# Nanobody mutations against the Doc toxin

The target was the bacterial Doc (death on curing) toxin.

Target sequence: MKVIYTEQSLDSLEESLHFLIEEQELPLEKVLAIKTQLLDRADSLVTYSKTGQIEEYLEHLDKEHRRLIEGYFKIIYRIEGELIYITDFFDTRQNPEKMKG

Starting nanobody, numbered sequentially like the target: ELQLVESGGGLVQAGGSLTVSCAASGFSIKNYPMHWSRQAPGKERELVATIISARNIYYADTVKGRFTISRDNAKNTLYLQMNSLKPEDTAMYYCARSTLLLLNLFYWGQGTQVTVSG

The predicted pose of the binder on its target:
């Protein structure tokens, strides 16, 4: 199994990390630690790819999107053969309709 | 498509001041670390200023106290105010973007020439 980060997921993560710095006023060091925790959690999917629950807000896409919970974030992914696509890092304090598959 | 377009360079006397600008399109500058670098003839490119947020601003020692980086998020424009200019500040000045994910991987603009005469 191999984890693939989509451009969309990395863009979402970048925006969320800047929100934590600017609007939540977290120290840069803590924000970089949150980044590392999220990436490490997503990378762990190579061992148990089906650990995440089915993400109900994305069922209309009909691709069996799954989620992991890490802090306030959902890590959204789907499995396609031997590949695990990370489609979003979603801050759960946002409107769920902004979640991307 | 990402674009960074620098402007405002020119010829200035030593001791003078100049502001260079960088208009960004294709992304919001508030969401990314933004940088100014410079390259003098025959020298390697030198990072001179970085803004990550209002509270995370960094300067090279060679420009500290003389240069000020800032941004206008509504205009999507990055600025470098350069005061007390010296001949050794003569360089092509480049605007750049990076990411918090990869802080040292830059997307560069085309540059604007600043020439400081004695």
């Amino acid at each position: 199994m191999k984890v693939i980060y989509t451009e969309q997921s990395l863009d979402s993560l970048e925006e969320s990390l800047h929100f934590l710095i600017e609007e939540q006023e977290l120290p840069l060091e803590k924000v970089l630690a949150i980044k590392t925790q999220l990436l490490d959690r997503a990378d762990s999917l190579v061992t148990y790819s089906k650990t995440g629950q089915i993400e109900e807000y994305l069922e209309h896409l009909d691709k069996e999107h799954r989620r992991l919970i890490e802090g306030y974030f959902k890590i959204i992914y789907r499995i396609e053969g031997e590949l695990i696509y990370i489609t979003d890092f979603f801050d759960t304090r946002q409107n769920p309709e902004k979640m991307k598959g | 498509e990402l674009q960074l377009v620098e402007s405002g360079g020119g010829l200035v006397q030593a001791g003078g001041s100049l502001t260079v600008s960088c208009a960004a399109s294709g992304f919001s500058i508030k969401n990314y670390p933004m940088h100014w670098s410079r390259q003098a003839p025959g020298k390697e490119r030198e990072l001179v200023a970085t803004i990550i947020s209002a509270r995370n601003i960094y300067y090279a020692d060679t420009v500290k106290g003389r240069f000020t980086i800032s941004r206008d998020n509504a205009k999507n424009t990055l600025y470098l105010q350069m005061n007390s200019l010296k001949p050794e500040d003569t360089a092509m000045y480049y605007c750049a973007r990076s990411t918090l994910l990869l802080l040292n991987l830059f997307y560069w603009g085309q540059g604007t020439q600043v020439t400081v005469s004695g």

All structures and binding outcomes here were predicted by computer, and none was measured.

## A54Y

The nanobody's Ala54, in CDR2, hydrogen-bonded through its backbone to target Glu22. Against the starting design, the predicted outcome for A54Y was a wash. Tyrosine only grazed Glu22, so its ring apparently added little.

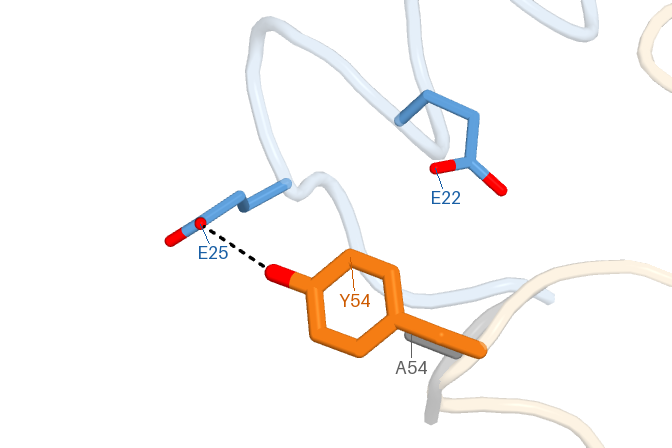
A54Y beside target Glu22 and Glu25, with the old side chain gray, the new one orange and target residues blue. Dashes in these pictures mark polar contacts in a single prediction; only those that persist from model to model count as bonds in the text.

## L101I

In CDR3, Leu101 rested against target Leu10, Leu13 and Lys35. After L101I, predicted affinity rose, making this candidate the current lead. Isoleucine kept both leucine contacts and traded Lys35 for packing and a backbone hydrogen bond with Glu14, while binder Leu100 reached target Leu32. Branching nearer the backbone may have seated the loop better.

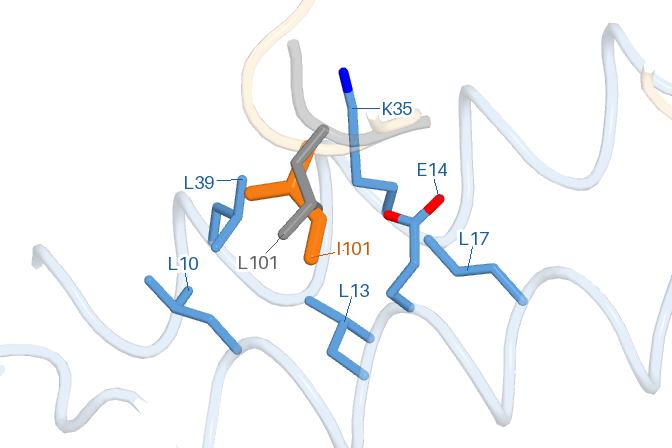
L101I among target Leu10, Leu13, Glu14 and Lys35.

## I101K

Lysine next replaced Ile101, which touched target Leu10, Leu13 and Glu14. Modelled binding seemed far weaker than for the current lead. No reliable binding arrangement emerged, probably because a charge is costly to bury against leucines.

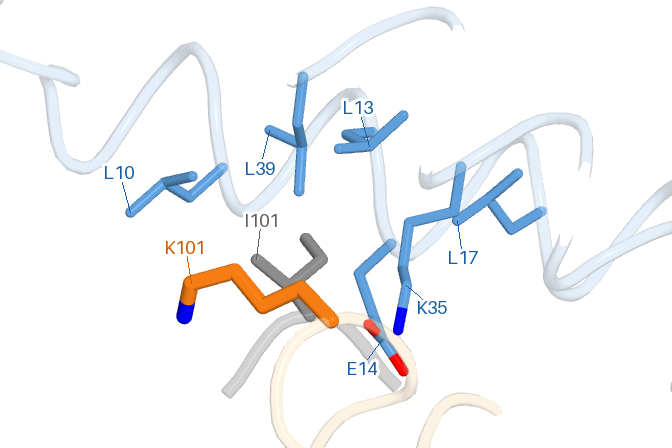
I101K with target Leu10, Leu13 and Glu14.

## R55W+T99N

Binder Arg55 lay against target Glu25 and hydrogen-bonded to its backbone, while binder Thr99 touched target Glu14. The computed result for R55W+T99N was a large loss against the current lead. Tryptophan met Glu25 without the bond, and asparagine hardly reached Glu14. Either mutation could have been responsible.

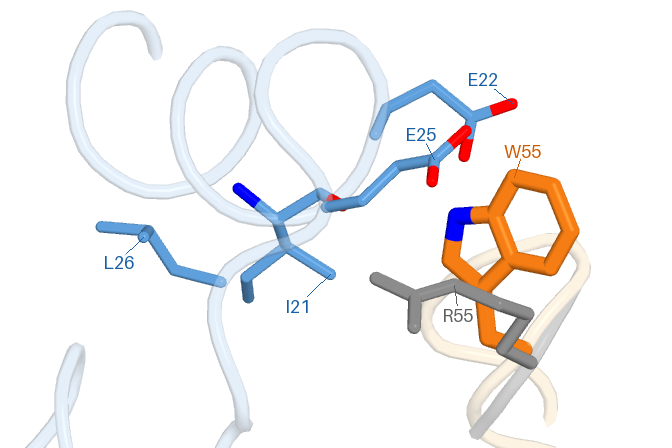
R55W near target Ile21, Glu22 and Glu25.

## R55Y

R55Y changed only the arginine bonded to target Glu25's backbone. Afterward, the binder showed lower predicted affinity than the current lead. Tyrosine still touched Glu25 and hydrogen-bonded to it, which suggests that the positive charge mattered near this acidic residue.

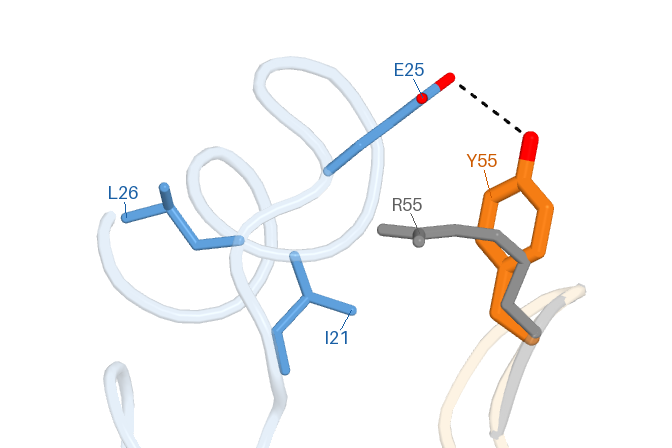
R55Y near target Ile21, Glu25 and Leu26.

## L100F+L103R

Binder Leu100 nestled against target Glu14, Leu17, His18 and Leu32, with its backbone hydrogen-bonded to Glu14 and Lys35. Binder Leu103 had no lasting target contact. With L100F+L103R, predicted binding looked far weaker than the current lead's. The complex could not be modelled with confidence. Phenylalanine may have crowded the site, though the pairing obscured the cause.

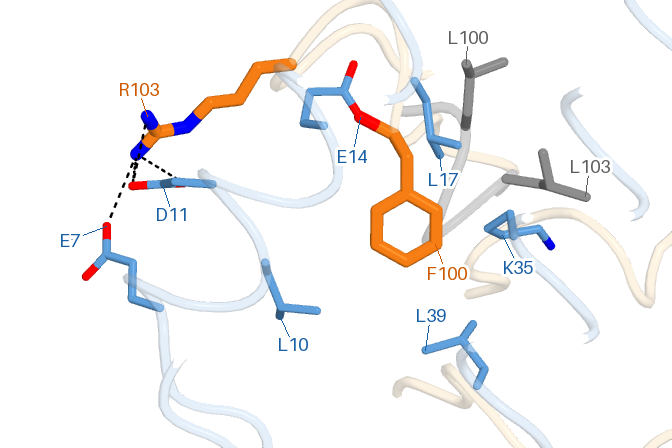
L100F+L103R with target residues including Leu10, Glu14, Leu17 and Lys35.

## A54G

A54G removed the methyl group from Ala54, whose backbone bonded to target Glu22. Compared with the current lead, the predicted outcome was a draw. Glycine only brushed Glu22, and binder Arg55 lost its bond to target Glu25's backbone, so neither bond appeared essential.

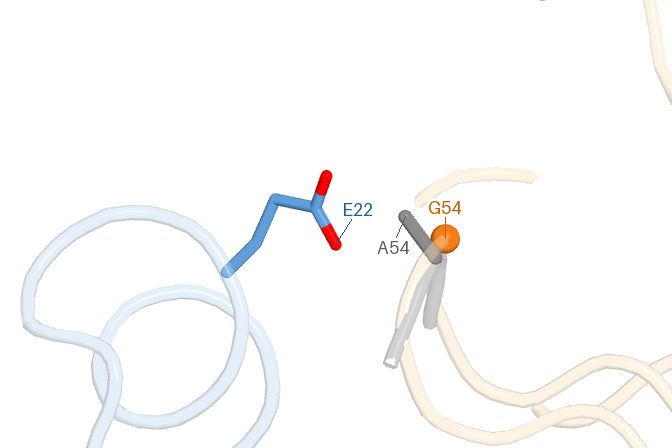
A54G beside target Glu22.

## P33I

In CDR1, Pro33 leaned on target His18. P33I brought a gain in predicted affinity and joined L101I in the current lead. Isoleucine scarcely touched His18, and binder Asn56 and Leu100 lost contact with target Leu28 and Leu32, respectively. The contacts did not explain the gain, though removing proline may have relaxed the loop.

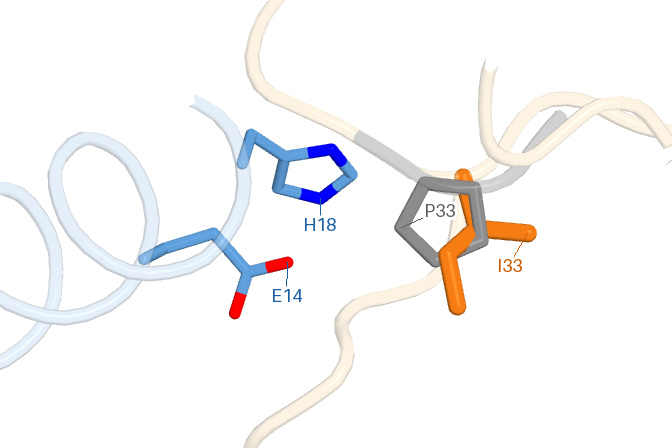
P33I near target Glu14 and His18.

## L100Y

Binder Leu100 now sat against target Leu17, His18 and Ile21, keeping both backbone bonds. With tyrosine there, computed binding appeared far weaker than for the current lead. The nanobody had no dependable placement, plausibly because the ring was too bulky for this spot on the helix.

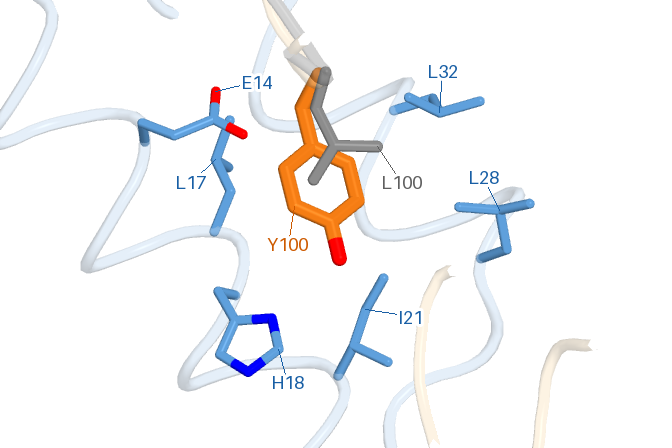
L100Y among target Leu17, His18 and Ile21.

## L100N

Asparagine, similar in size to leucine but polar, then took that position against target Leu17, His18 and Ile21. The predicted outcome was a large loss relative to the current lead. The binding geometry was again uncertain, suggesting that the site needed a hydrophobic side chain as well as a fitting one.

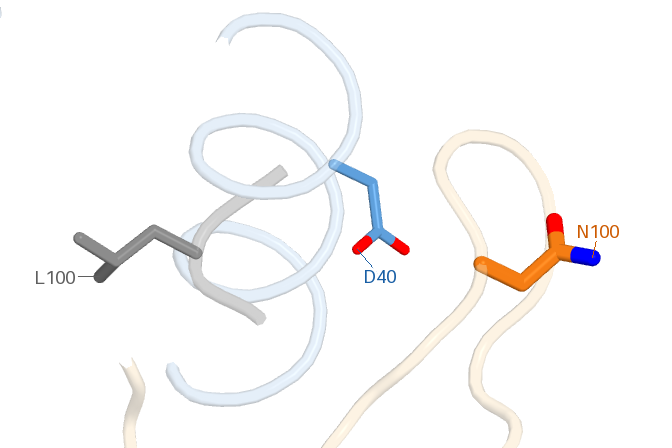
L100N with target Asp40, the old binder overlaid on the new pose.

## Y32G+A54S

Binder Tyr32 hydrogen-bonded to target Asp11 and touched Glu14, while binder Ala54 made its backbone bond to target Glu22. After Y32G+A54S, predicted affinity improved, and both mutations entered the current lead.

Gly32's backbone bonded to target His18, replacing a bond from binder Asn31. Ser54 added a side-chain hydrogen bond to Glu22, and binder Arg55 bonded to that glutamate's backbone, although binder Arg71 lost its salt bridge there. Glycine's flexibility, serine's hydroxyl or both may have helped.

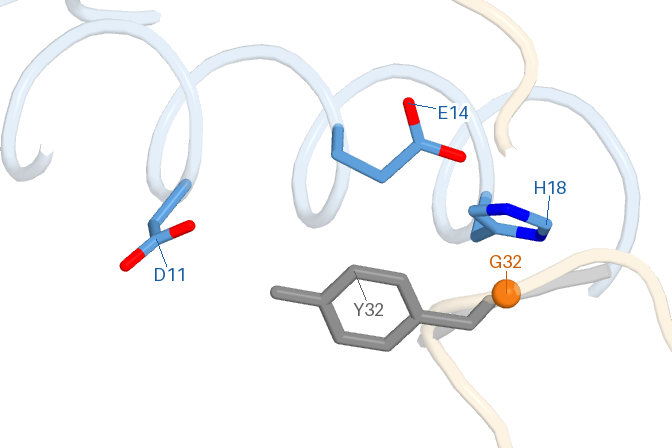
Y32G near target Asp11, Glu14 and His18.

## I33Y

Binder Ile33 only skimmed target His18. Modelled binding for I33Y seemed far weaker than for the current lead. Tyrosine grazed target His18 and Leu28, while binder Arg55 exchanged a bond to target Ile21's backbone for a salt bridge with Glu25. The large ring may have shifted the neighboring loops.

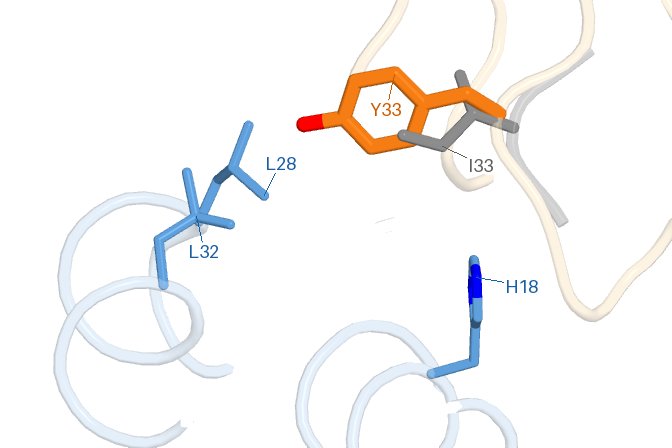
I33Y near target His18, Leu28 and Leu32.

## R55K

Binder Arg55 hydrogen-bonded to the backbones of target Ile21 and Glu22 and lay against Glu25. The computed outcome for R55K was a tie with the current lead, which kept arginine. Lysine formed a salt bridge with Glu25, perhaps offsetting the lost bonds.

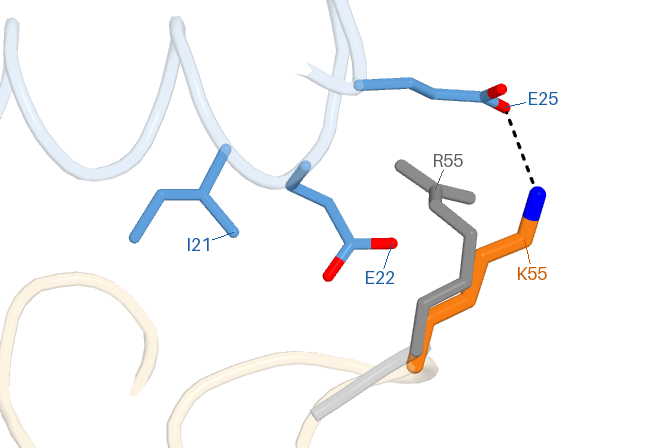
R55K beside target Ile21, Glu22 and Glu25.

## S53G

Binder Ser53 made glancing contact with target Ile21 and Glu22. After S53G, predicted affinity roughly matched the current lead's, and serine stayed. Glycine brushed only Glu22, consistent with a minor role for this side chain.

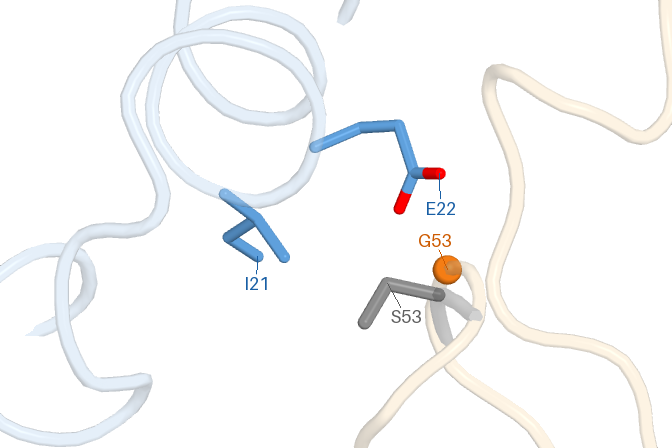
S53G beside target Ile21 and Glu22.

## I52Q

In CDR2, Ile52 pressed against target Leu28. Predicted binding strength for I52Q came out below the current lead's. Glutamine lightly touched target His18, Ile21 and Leu28, and binder Arg71 regained its salt bridge with target Glu22. That apparently could not replace the hydrophobic contact.

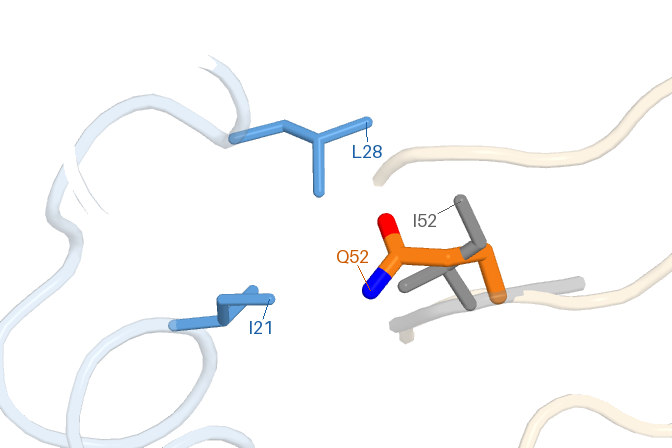
I52Q near target Ile21 and Leu28.

## S54G+I101L

Binder Ser54 held target Glu22 through backbone and side chain, while binder Ile101 contacted target Leu10, Leu13 and Glu14. Against the current lead, S54G+I101L was a predicted loss. Glycine kept only the backbone bond, leucine added contact with target Lys35, and binder Arg71 formed a salt bridge with Glu22. The result fit the earlier preference for isoleucine, but the missing hydroxyl could also have contributed.

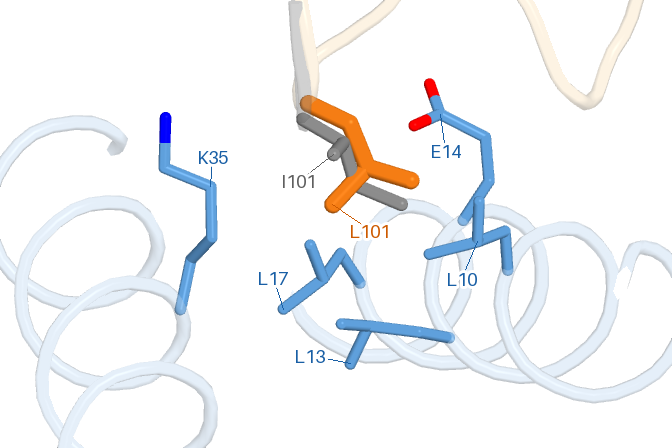
I101L among target Leu10, Leu13, Glu14 and Lys35.

## I101N

I101N put an amide where isoleucine met target Leu10, Leu13 and Glu14. This candidate showed a steep drop in predicted affinity from the current lead. As with lysine, no convincing complex emerged, probably because the leucine patch needed a nonpolar partner.

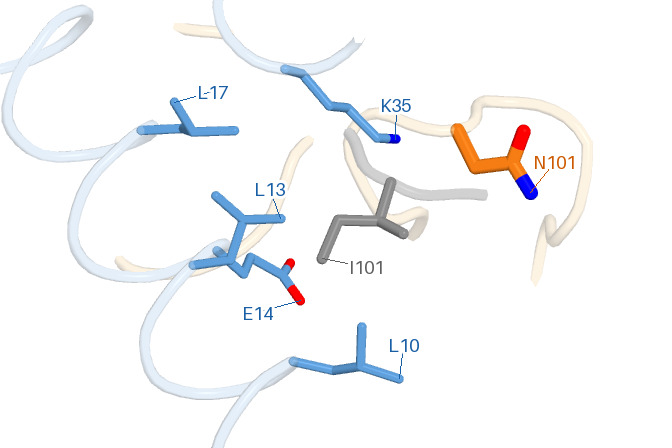
I101N with target Leu10, Leu13 and Glu14.

## I33K

I33K placed a charge where isoleucine grazed target His18. Computed binding looked weaker than for the current lead. Lysine also just grazed His18, but binder Asn56 replaced Ile52 against target Leu28, and binder Leu100 traded packing on target Ile21 for Glu14. Position 33 may therefore have acted through nearby loops.

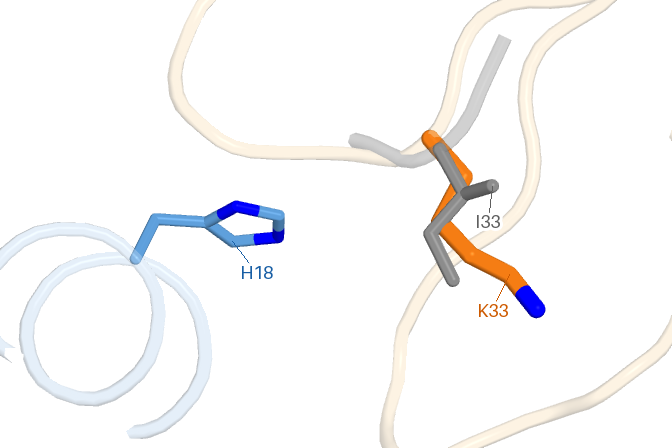
I33K beside target His18.

## L100V

L100V shortened the side chain resting on target Leu17, His18 and Ile21. With the current lead as the comparison, the predicted outcome was a loss. Valine kept both backbone bonds and touched Glu14, Leu17 and His18, but missed Ile21, while binder Ile52 lost target Leu28. The shorter reach likely outweighed new contacts from binder Arg55 and Ile101 to target Glu25 and Lys35, respectively.

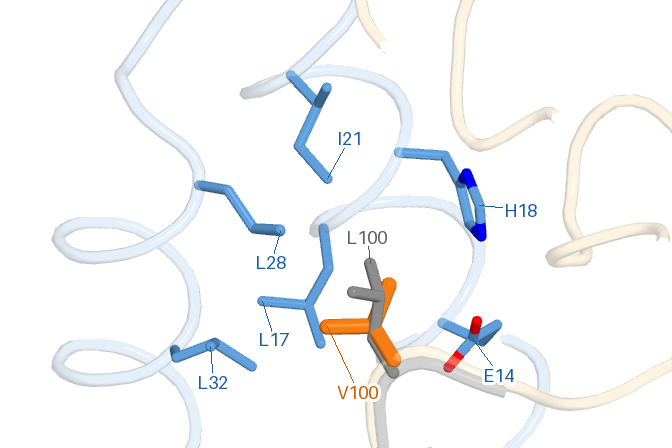
L100V among target Glu14, Leu17, His18 and Ile21.

## The overall best design

The best candidate carried Y32G+P33I+A54S+L101I. Its predicted binding was far better than the starting design's, and its interface was modelled with confidence.

Final sequence: ELQLVESGGGLVQAGGSLTVSCAASGFSIKNGIMHWSRQAPGKERELVATIISSRNIYYADTVKGRFTISRDNAKNTLYLQMNSLKPEDTAMYYCARSTLILLNLFYWGQGTQVTVSG

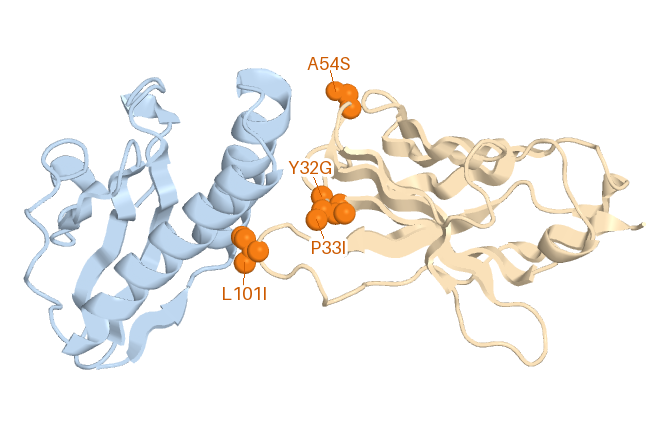
The whole final complex, with Doc pale blue, the nanobody pale orange and side chains that differ from the start as orange spheres.

## What Doc wants from a binder

The predictions favored aliphatic side chains at binder positions 100 and 101, set against Doc's helices. Leucine did best at 100, covering target Leu17, His18 and Ile21 while its backbone bonded to Glu14 and Lys35. Isoleucine did best at 101, against target Leu10, Leu13 and Glu14.

In CDR2, they favored hydrophobic Ile52 against target Leu28, and arginine or lysine at 55 near target Glu25. Binder Ser54 and Gly32, bonded to target Glu22 and His18 respectively, helped when introduced together. Isoleucine was the best residue tried at 33, despite little direct contact.

The same predictions argued against aromatic, polar or shorter side chains at 100, polar or charged ones at 101, glutamine at 52, aromatics at 55, and tyrosine or lysine at 33.